Shaping an antibody interface against a DUF86 protein

The site on this DUF86 domain-containing protein from Lentisphaerota poses a mixed chemical problem. Its mostly helical surface places nonpolar side chains among charged and polar ones, so a binder must cover the former while leaving the latter with partners or access to water.

Target sequence: MNRDLDRIDHMLLSIEKILTITAVPYDEFMKSFEKQDAASLNFAILGEAAGRLSDEFRAGHPEIPWSSMIGMRNVLIHDYIKTDYRFIWEAAKKNLPSLKTELLKIRKSLS

Starting antibody Fv: VH: EVQLVESGGGLVQPGGSLRLSCAASGFTFDDYTMTWVRQAPGKGLEWVSYISEDGIITYYADSVKGRFTISRDNSKNTLYLQMNSLRAEDTAVYYCAREISLLFRDGLDVWGQGTLVTVSS VL: DIQMTQSPSSLSASVGDRVTITCQASQDFNFPLNWYQQKPGKAPKLLIYDNSKLKTGVPSRFSGSGSGTDFTFTISSLQPEDIATYYCQQGFSTYLTFGQGTKVEIK

Predicted complex (target, then binder):
Amino acid sequence: MNRDLDRIDHMLLSIEKILTITAVPYDEFMKSFEKQDAASLNFAILGEAAGRLSDEFRAGHPEIPWSSMIGMRNVLIHDYIKTDYRFIWEAAKKNLPSLKTELLKIRKSLS
Amino acid sequence: EVQLVESGGGLVQPGGSLRLSCAASGFTFDDYTMTWVRQAPGKGLEWVSYISEDGIITYYADSVKGRFTISRDNSKNTLYLQMNSLRAEDTAVYYCAREISLLFRDGLDVWGQGTLVTVSS
Amino acid sequence: DIQMTQSPSSLSASVGDRVTITCQASQDFNFPLNWYQQKPGKAPKLLIYDNSKLKTGVPSRFSGSGSGTDFTFTISSLQPEDIATYYCQQGFSTYLTFGQGTKVEIK
């Protein structure tokens, strides 16, 4: 079993969940601790899966912001009280669609 | 050609106000997060403020919070910084900068040449 | 709140020397780190982003490395046009923090 393929699939699943959770108006997201917590958890899962990929795999795909995803997970785990949900929303809306597209290309090359 | 051009700097007395403008060209302005960074004479770089692509989300450094307001007009490709209650420590060259369009804010890839704000009696 | 500490604050080196500047973050969030060059009287210019990625058009004598809290910027062979102040910057999350800068001069 290709562990890198499994980790890419975990990342894609977490991204789909975040995109679904944030498919509401901004004000609704900011009033919902449930959506905030669910999005934050899935960003942490995304970063964890990115961190479990090999150094060689990540070096082979420099177009992917690996350090940013891992850094997001670290903030969410170690400094969760200071989580700024405006930043969670912005990352979801600004960055995840293009990240999904790039990860799908990588997944295709592995199968 | 991607360009940012600041304007509106000048000499102002303490307690006064100025409005800085940053004109953007050569890229799709409303796809990008924008930032103001300042540099006091002989000093290092200090982040001032940040605004999201659609203008809904703003952040400010503690040193300017409550006194400065960042805004943007995407129809005019222009970023603004309204500076009120100016103090001597606000004296600096003010740069506008564009965030590199990658996941999470990875860096400021385009900078203007800066506009000088001098706050003195 | 993350503080970025650069070392040294200034240095002098000869043309052709290897120059090393370090940057230390006050917390280990593994945030991506950026390096900027500011020549006298000019705006800053991004050289390196995401710890080690060279921006297009930047000469290969510039490099970055490190992770966690400890980051290194290197000029493999100092050139006269590299006289500048260099800044590290933590570029992730809701706050952006610059190091205090390192002034590089030619002997």
């Amino acid at each position: 079993m290709n562990r890198d393929l499994d980790r890419i699939d975990h990342m894609l699943l977490s991204i789909e969940k975040i995109l679904t959770i944030t498919a509401v108006p901004y004000d609704e997201f900011m009033k919902s601790f449930e959506k905030q917590d669910a999005a934050s958890l899935n960003f942490a899962i995304l970063g964890e899966a990115a961190g479990r990929l090999s150094d060689e795999f990540r070096a082979g795909h420099p177009e992917i912001p690996w350090s940013s995803m891992i850094g997001m997970r670290n903030v969410l785990i170690h400094d969760y009280i200071k989580t700024d949900y405006r930043f969670i929303w912005e990352a979801a809306k600004k960055n995840l669609p293009s990240l999904k597209t790039e990860l799908l290309k990588i997944r295709k090359s592995l199968s | 050609e991607v360009q940012l051009v600041e304007s509106g700097g000048g000499l102002v007395q303490p307690g006064g106000s100025l409005r800085l403008s940053c004109a953007a060209s050569g890229f799709t302005f409303d796809d990008y997060t924008m930032t103001w960074v300042r540099q006091a004479p002989g000093k290092g770089l200090e982040w001032v403020s940040y605004i999201s692509e659609d203008g809904i989300i703003t952040y400010y450094a503690d040193s300017v919070k409550g006194r400065f307001t960042i805004s943007r007009d995407n129809s005019k490709n222009t970023l603004y910084l309204q500076m009120n209650s100016l103090r001597a420590e606000d004296t600096a060259v003010y740069y506008c900068a564009r965030e590199i369009s990658l996941l999470f804010r990875d860096g400021l890839d385009v900078w203007g040449q800066g506009t000088l704000v001098t706050v003195s009696s | 709140d993350i503080q970025m500490t650069q070392s040294p604050s200034s240095l002098s080196a000869s043309v052709g020397d290897r120059v090393t500047i370090t940057c230390q973050a006050s917390q280990d969030f593994n945030f991506p780190l950026n390096w900027y060059q500011q020549k006298p009287g000019k705006a800053p210019k991004l050289l390196i982003y995401d710890n080690s990625k060279l921006k297009t058009g930047v000469p290969s004598r510039f490099s970055g490395s490190g992770s966690g809290t400890d980051f290194t910027f290197t000029i493999s062979s100092l050139q006269p046009e590299d006289i500048a102040t260099y800044y590290c910057q933590q570029g992730f999350s809701t706050y952006l923090t610059f190091g205090q800068g390192t002034k590089v001069e030619i002997k």

Antibody residues are marked HC (heavy chain) or LC (light chain) and numbered sequentially along each chain; unmarked residues belong to the target. Every structure and outcome here comes from computation, not from experiment. Each trial modifies the best design so far, called the reference, and is compared with it.

1. With HC L103F/LC P32R, the modelled interface deteriorates. In the reference, HC Leu103 of CDR-H3 rests against Pro65 and Asn95, and LC Pro32 of CDR-L1 against Ser68. The variant cannot be placed reliably on the target. Both replacements are bulkier and might crowd the site, but their effects cannot be separated.

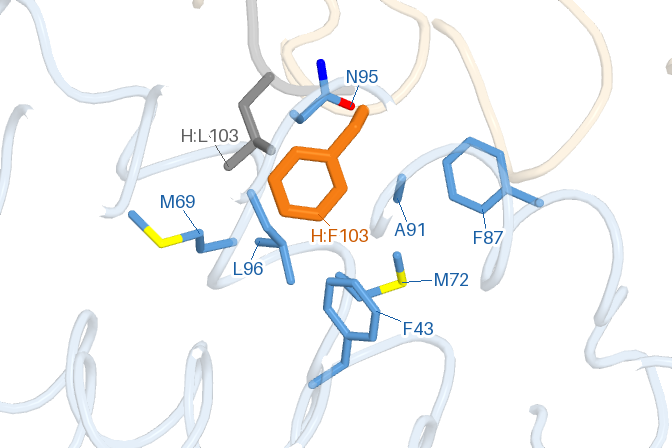
HC L103F overlaid on the reference pose near Phe43, Asn95 and Leu96, with the old side chain gray, the new one orange and target residues blue. Throughout, dashed lines are the polar contacts of just the one model drawn; the description keeps to bonds found in a majority of the models.

2. LC F29Y outperforms the reference in silico. Like the phenylalanine, LC Tyr29 lies against Val75 and Asp79, but it adds a hydrogen bond to Asp79 and another, through its backbone, to Asn74. A hydroxyl on the ring plausibly suits this border between nonpolar and acidic surface. HC Thr58 also gains a backbone hydrogen bond to Arg86. The variant becomes the reference.

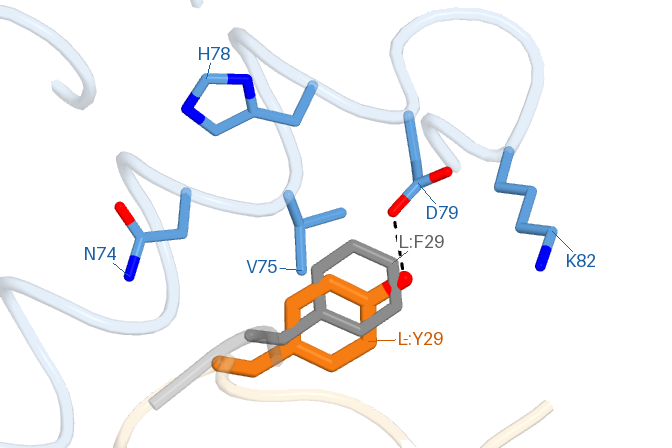
LC F29Y beside Asn74, Val75 and Asp79.

3. HC F104H underperforms in silico. HC Phe104, in CDR-H3, nestles among Phe43, Ser68, Met69, Met72, Ala91 and Asn95, whereas the histidine variant has no dependable predicted pose. A smaller, polar ring is probably a poor match for this largely hydrophobic pocket.

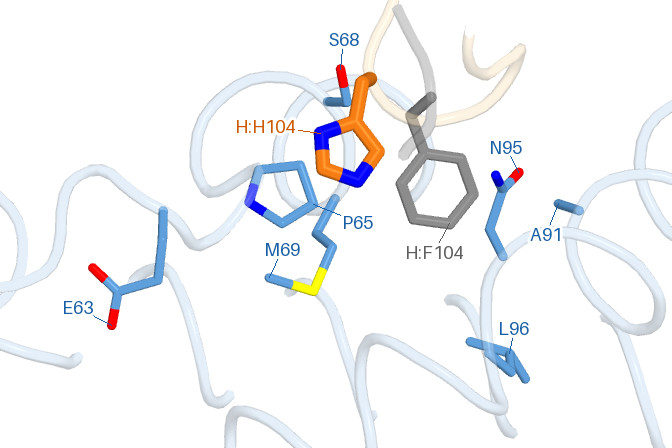
HC F104H with Ser68, Met69, Ala91 and Asn95.

4. The modelled interface improves with HC L103M/LC T94G. HC Leu103 touches Pro65, Asn95 and Leu99, while the methionine retains only Asn95. In CDR-L3, LC Thr94 has no consistent contact, and the glycine merely grazes Phe87. These contacts do not explain the gain, and neither substitution can be credited alone. Both are carried forward.

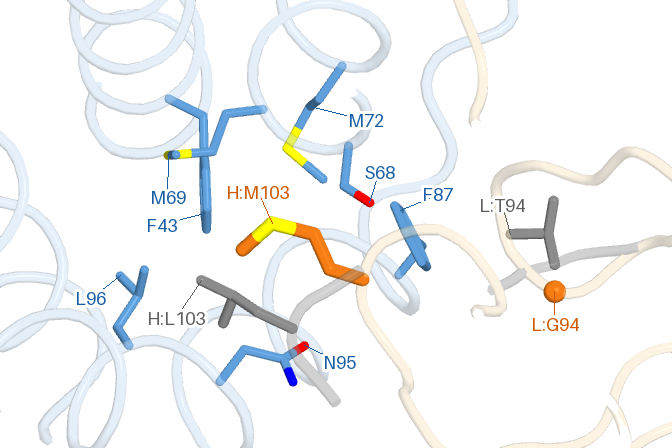
HC L103M/LC T94G, with the old binder overlaid on the new pose, near Phe87, Asn95 and Leu96.

5. HC M103L/LC F92L leaves the modelled interface about level. The restored HC Leu103 contacts Ser68 as well as Asn95 and makes backbone hydrogen bonds to both. Meanwhile, LC Leu92 only brushes Val75, where the phenylalanine covered Val75 and Phe87. Gains and losses may cancel, or both may be minor. The reference stands.

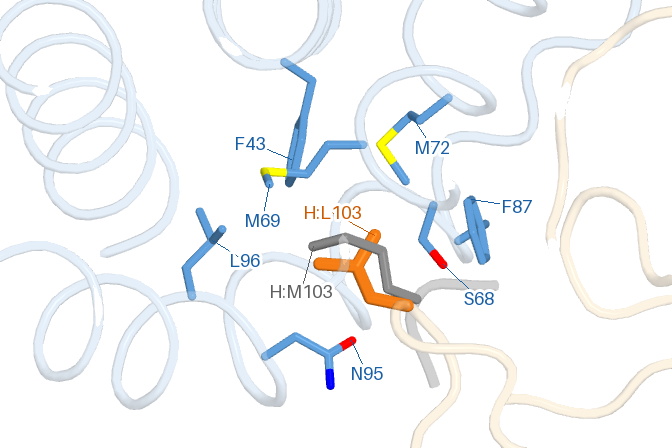
HC M103L near Ser68, Asn95 and Leu96.

6. LC S93M improves the modelled interface. The serine in CDR-L3 touches only Phe87, while the methionine extends over Thr83 and Asp84 too. A long, flexible, nonpolar side chain seems to cover this patch better. Nearby, LC Phe31 gains contact with Met72, and LC Phe92 with Lys82. The substitution is kept.

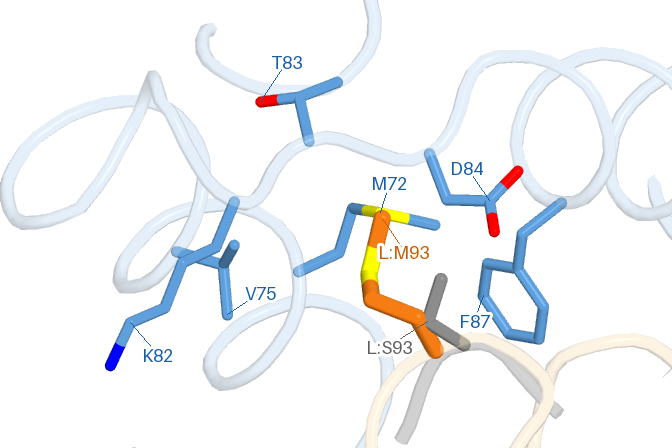
LC S93M alongside Thr83, Asp84 and Phe87.

7. With LC F31K, the modelled interface deteriorates sharply. LC Phe31, in CDR-L1, spans Gly71, Met72 and Val75; the lysine meets only Gly71. Since glycine has no side chain, it leaves a flat place on the helix where a ring can approach closely. Lysine probably covers it poorly and brings a charge to nonpolar surroundings.

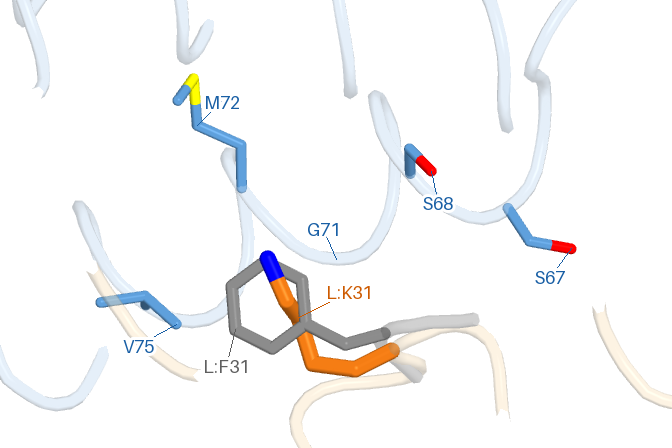
LC F31K facing Gly71, Met72 and Val75.

8. LC D28N performs much like the reference in silico. Aspartate and asparagine alike make only glancing contact with Asn74, so the charge at this edge of CDR-L1 appears to matter little. The substitution is not adopted.

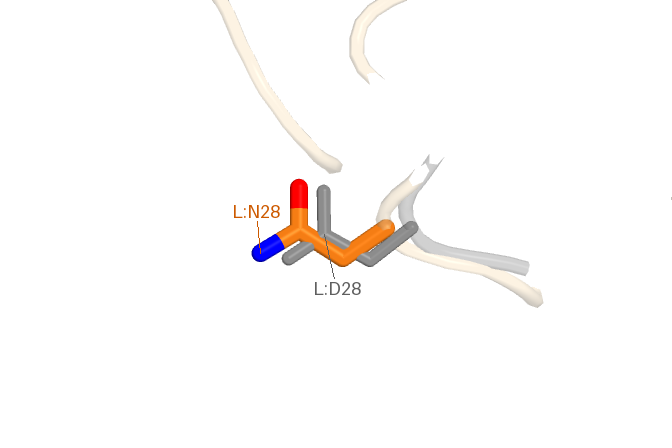
LC D28N, with no target residue close enough to be drawn.

9. LC K53V underperforms the reference in silico. LC Lys53, in CDR-L2, lies along Pro62 and hydrogen-bonds to its backbone. Valine is too short and has no side-chain donor, and it makes no lasting contact. Losing this link to a target loop is a likely cause, although HC Met103 also loses its backbone hydrogen bond to Asn95.

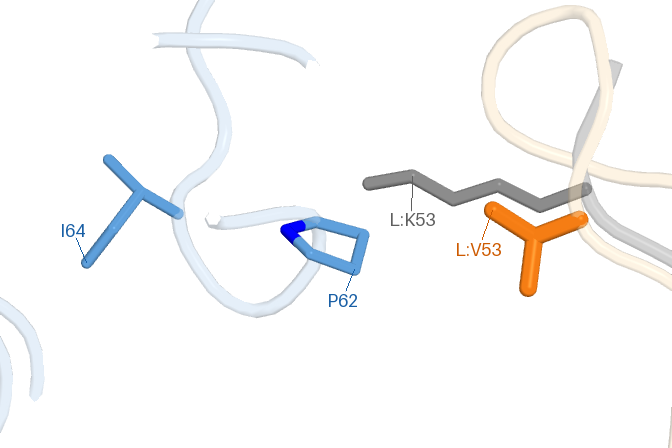
LC K53V near Pro62 and Ile64.

10. HC L102E/LC L33V outperforms the reference in silico. HC Leu102 only skims Asn95, and neither new residue holds a contact with the target, so any benefit is presumably indirect. Elsewhere, HC Glu99 forms a salt bridge with Lys94, HC Glu53 no longer sits close to the like charge of Glu90, and HC Met103 trades Phe43 for Pro65 and Ser98. Which substitution is responsible is unknown; the pair enters the reference.

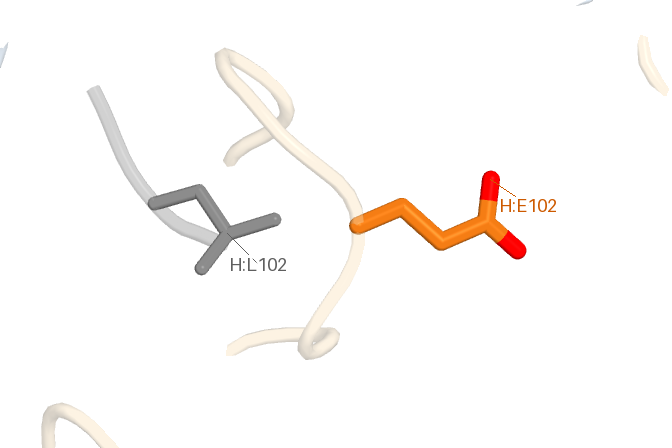
HC L102E, with the old binder overlaid on the new pose and no target residue near enough to be drawn.

11. The modelled interface deteriorates with LC D50E. The aspartate in CDR-L2 lightly touches Pro65 and Ser67, and the longer glutamate settles against Pro65. However, HC Arg105 loses its own contact with Pro65, and LC Asn51 loses its hydrogen bond to Ser67. The extra methylene may disturb neighbours that already fit.

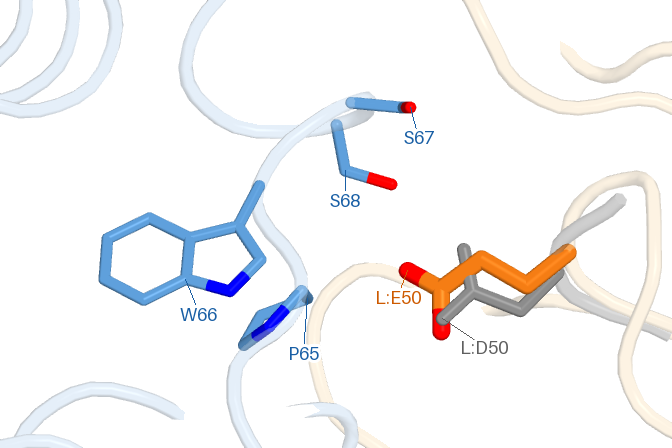
LC D50E near Pro65 and Ser67.

12. HC E99D/R105N underperforms by a wide margin in silico. HC Asp99 fails to keep the glutamate's salt bridge to Lys94. HC Asn105 just grazes Ser68, whereas the arginine lay against Pro65 and hydrogen-bonded to the Pro62 backbone. HC Phe104 also loses its backbone hydrogen bonds to Ser68 and Asn95. Shorter side chains apparently cannot reach these partners, though the loss cannot be apportioned between them.

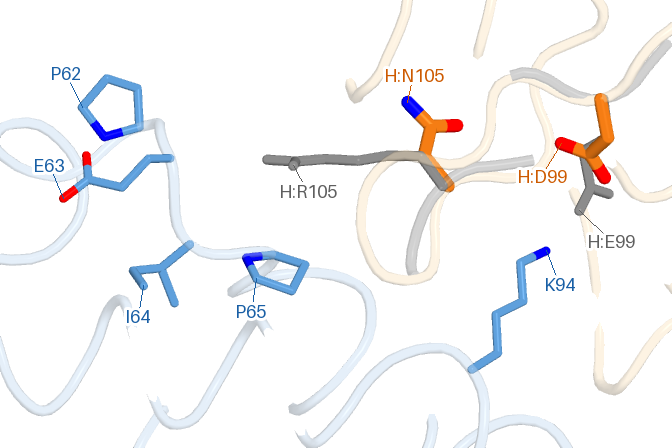
HC E99D/R105N with Pro62, Pro65 and Lys94.

13. HC D106Y makes the modelled interface deteriorate. The aspartate in CDR-H3 has no regular target partner, while the tyrosine reaches Phe87. Yet HC Phe104 loses Phe43, Met72 and its backbone hydrogen bond to Asn95. The added ring may unseat a more valuable one.

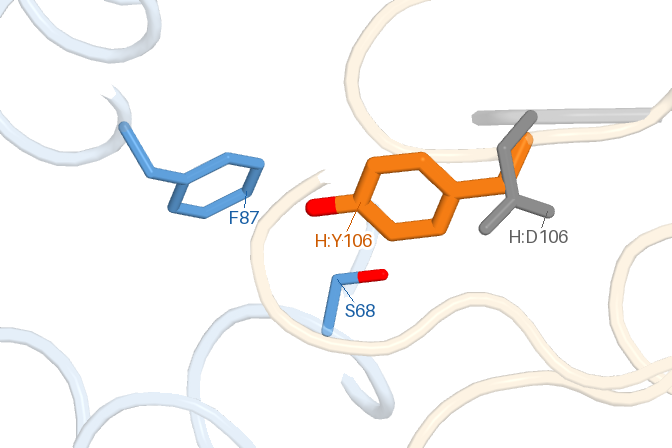
HC D106Y near Ser68 and Phe87.

14. LC F31N falls far below the reference in silico. Where the phenylalanine covers Gly71, Met72 and Val75, asparagine scarcely meets Gly71 and Met72, and neighbouring LC Asn30 loses Ile70. Because a neutral polar residue fares badly here just as lysine does, the missing hydrophobic ring is a likelier explanation than charge alone.

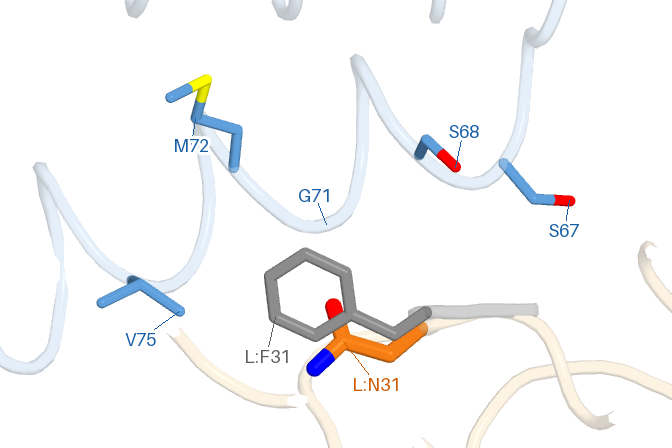
LC F31N opposite Gly71, Met72 and Val75.

15. HC M103L, this time alone, underperforms in silico. Both residues contact Pro65, Asn95, Ser98 and Leu99, but only methionine extends to Glu102. With leucine, HC Phe104 also loses Phe43 and Met72. The unbranched chain seems to fit better in this reference, although the same substitution paired with LC F92L made no clear difference in trial 5.

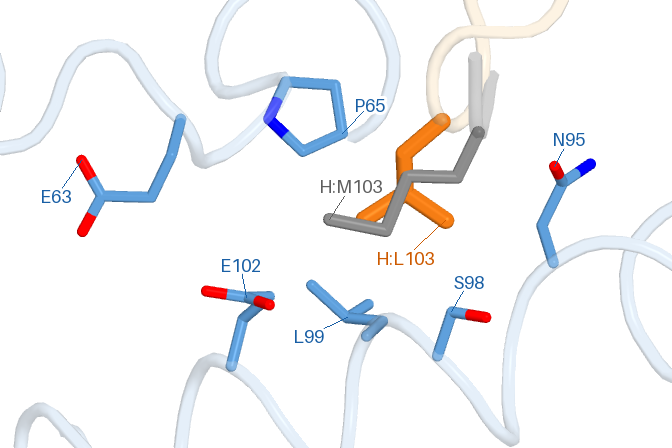
HC M103L among Pro65, Asn95, Ser98, Leu99 and Glu102.

The best design is the reference established in trial 10, carrying HC L102E/L103M and LC F29Y/L33V/S93M/T94G. It far outperforms the starting antibody in silico, and its interface is predicted with confidence.

Final sequence: VH: EVQLVESGGGLVQPGGSLRLSCAASGFTFDDYTMTWVRQAPGKGLEWVSYISEDGIITYYADSVKGRFTISRDNSKNTLYLQMNSLRAEDTAVYYCAREISEMFRDGLDVWGQGTLVTVSS VL: DIQMTQSPSSLSASVGDRVTITCQASQDYNFPVNWYQQKPGKAPKLLIYDNSKLKTGVPSRFSGSGSGTDFTFTISSLQPEDIATYYCQQGFMGYLTFGQGTKVEIK

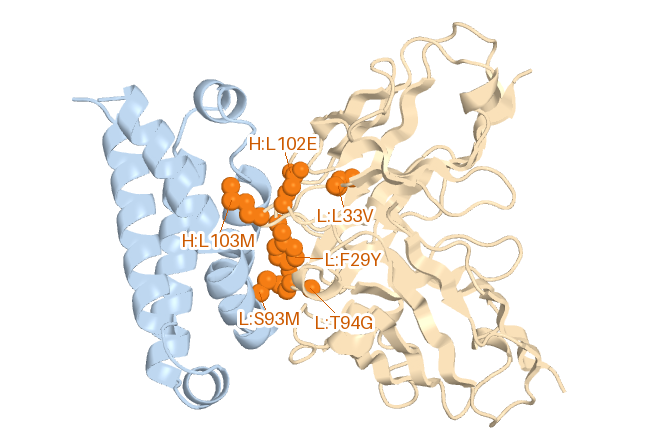
The final complex, with the target pale blue, the binder pale orange and side chains that differ from the start as orange spheres.

Against this target, the predictions favor hydrophobic aromatic rings at HC 104, beside Phe43, Met72 and Ala91, and at LC 31, over Gly71, Met72 and Val75. Around them, they favor tyrosine at LC 29 to hydrogen-bond with Asp79, methionine at LC 93 near Phe87 and, in the final setting, methionine at HC 103. Long charged side chains appear to secure the edges: HC Glu99 reaches Lys94, while HC Arg105 and LC Lys53 can reach the Pro62 backbone. CDR-H2 contacts with Tyr26, Arg86 and Glu90 are present in both the starting and final models but remain untested. The changes to avoid are polar replacements for the two central rings, shortening of the long charged residues, and extra bulk at LC 50 or HC 106, where a new contact comes at the expense of existing ones.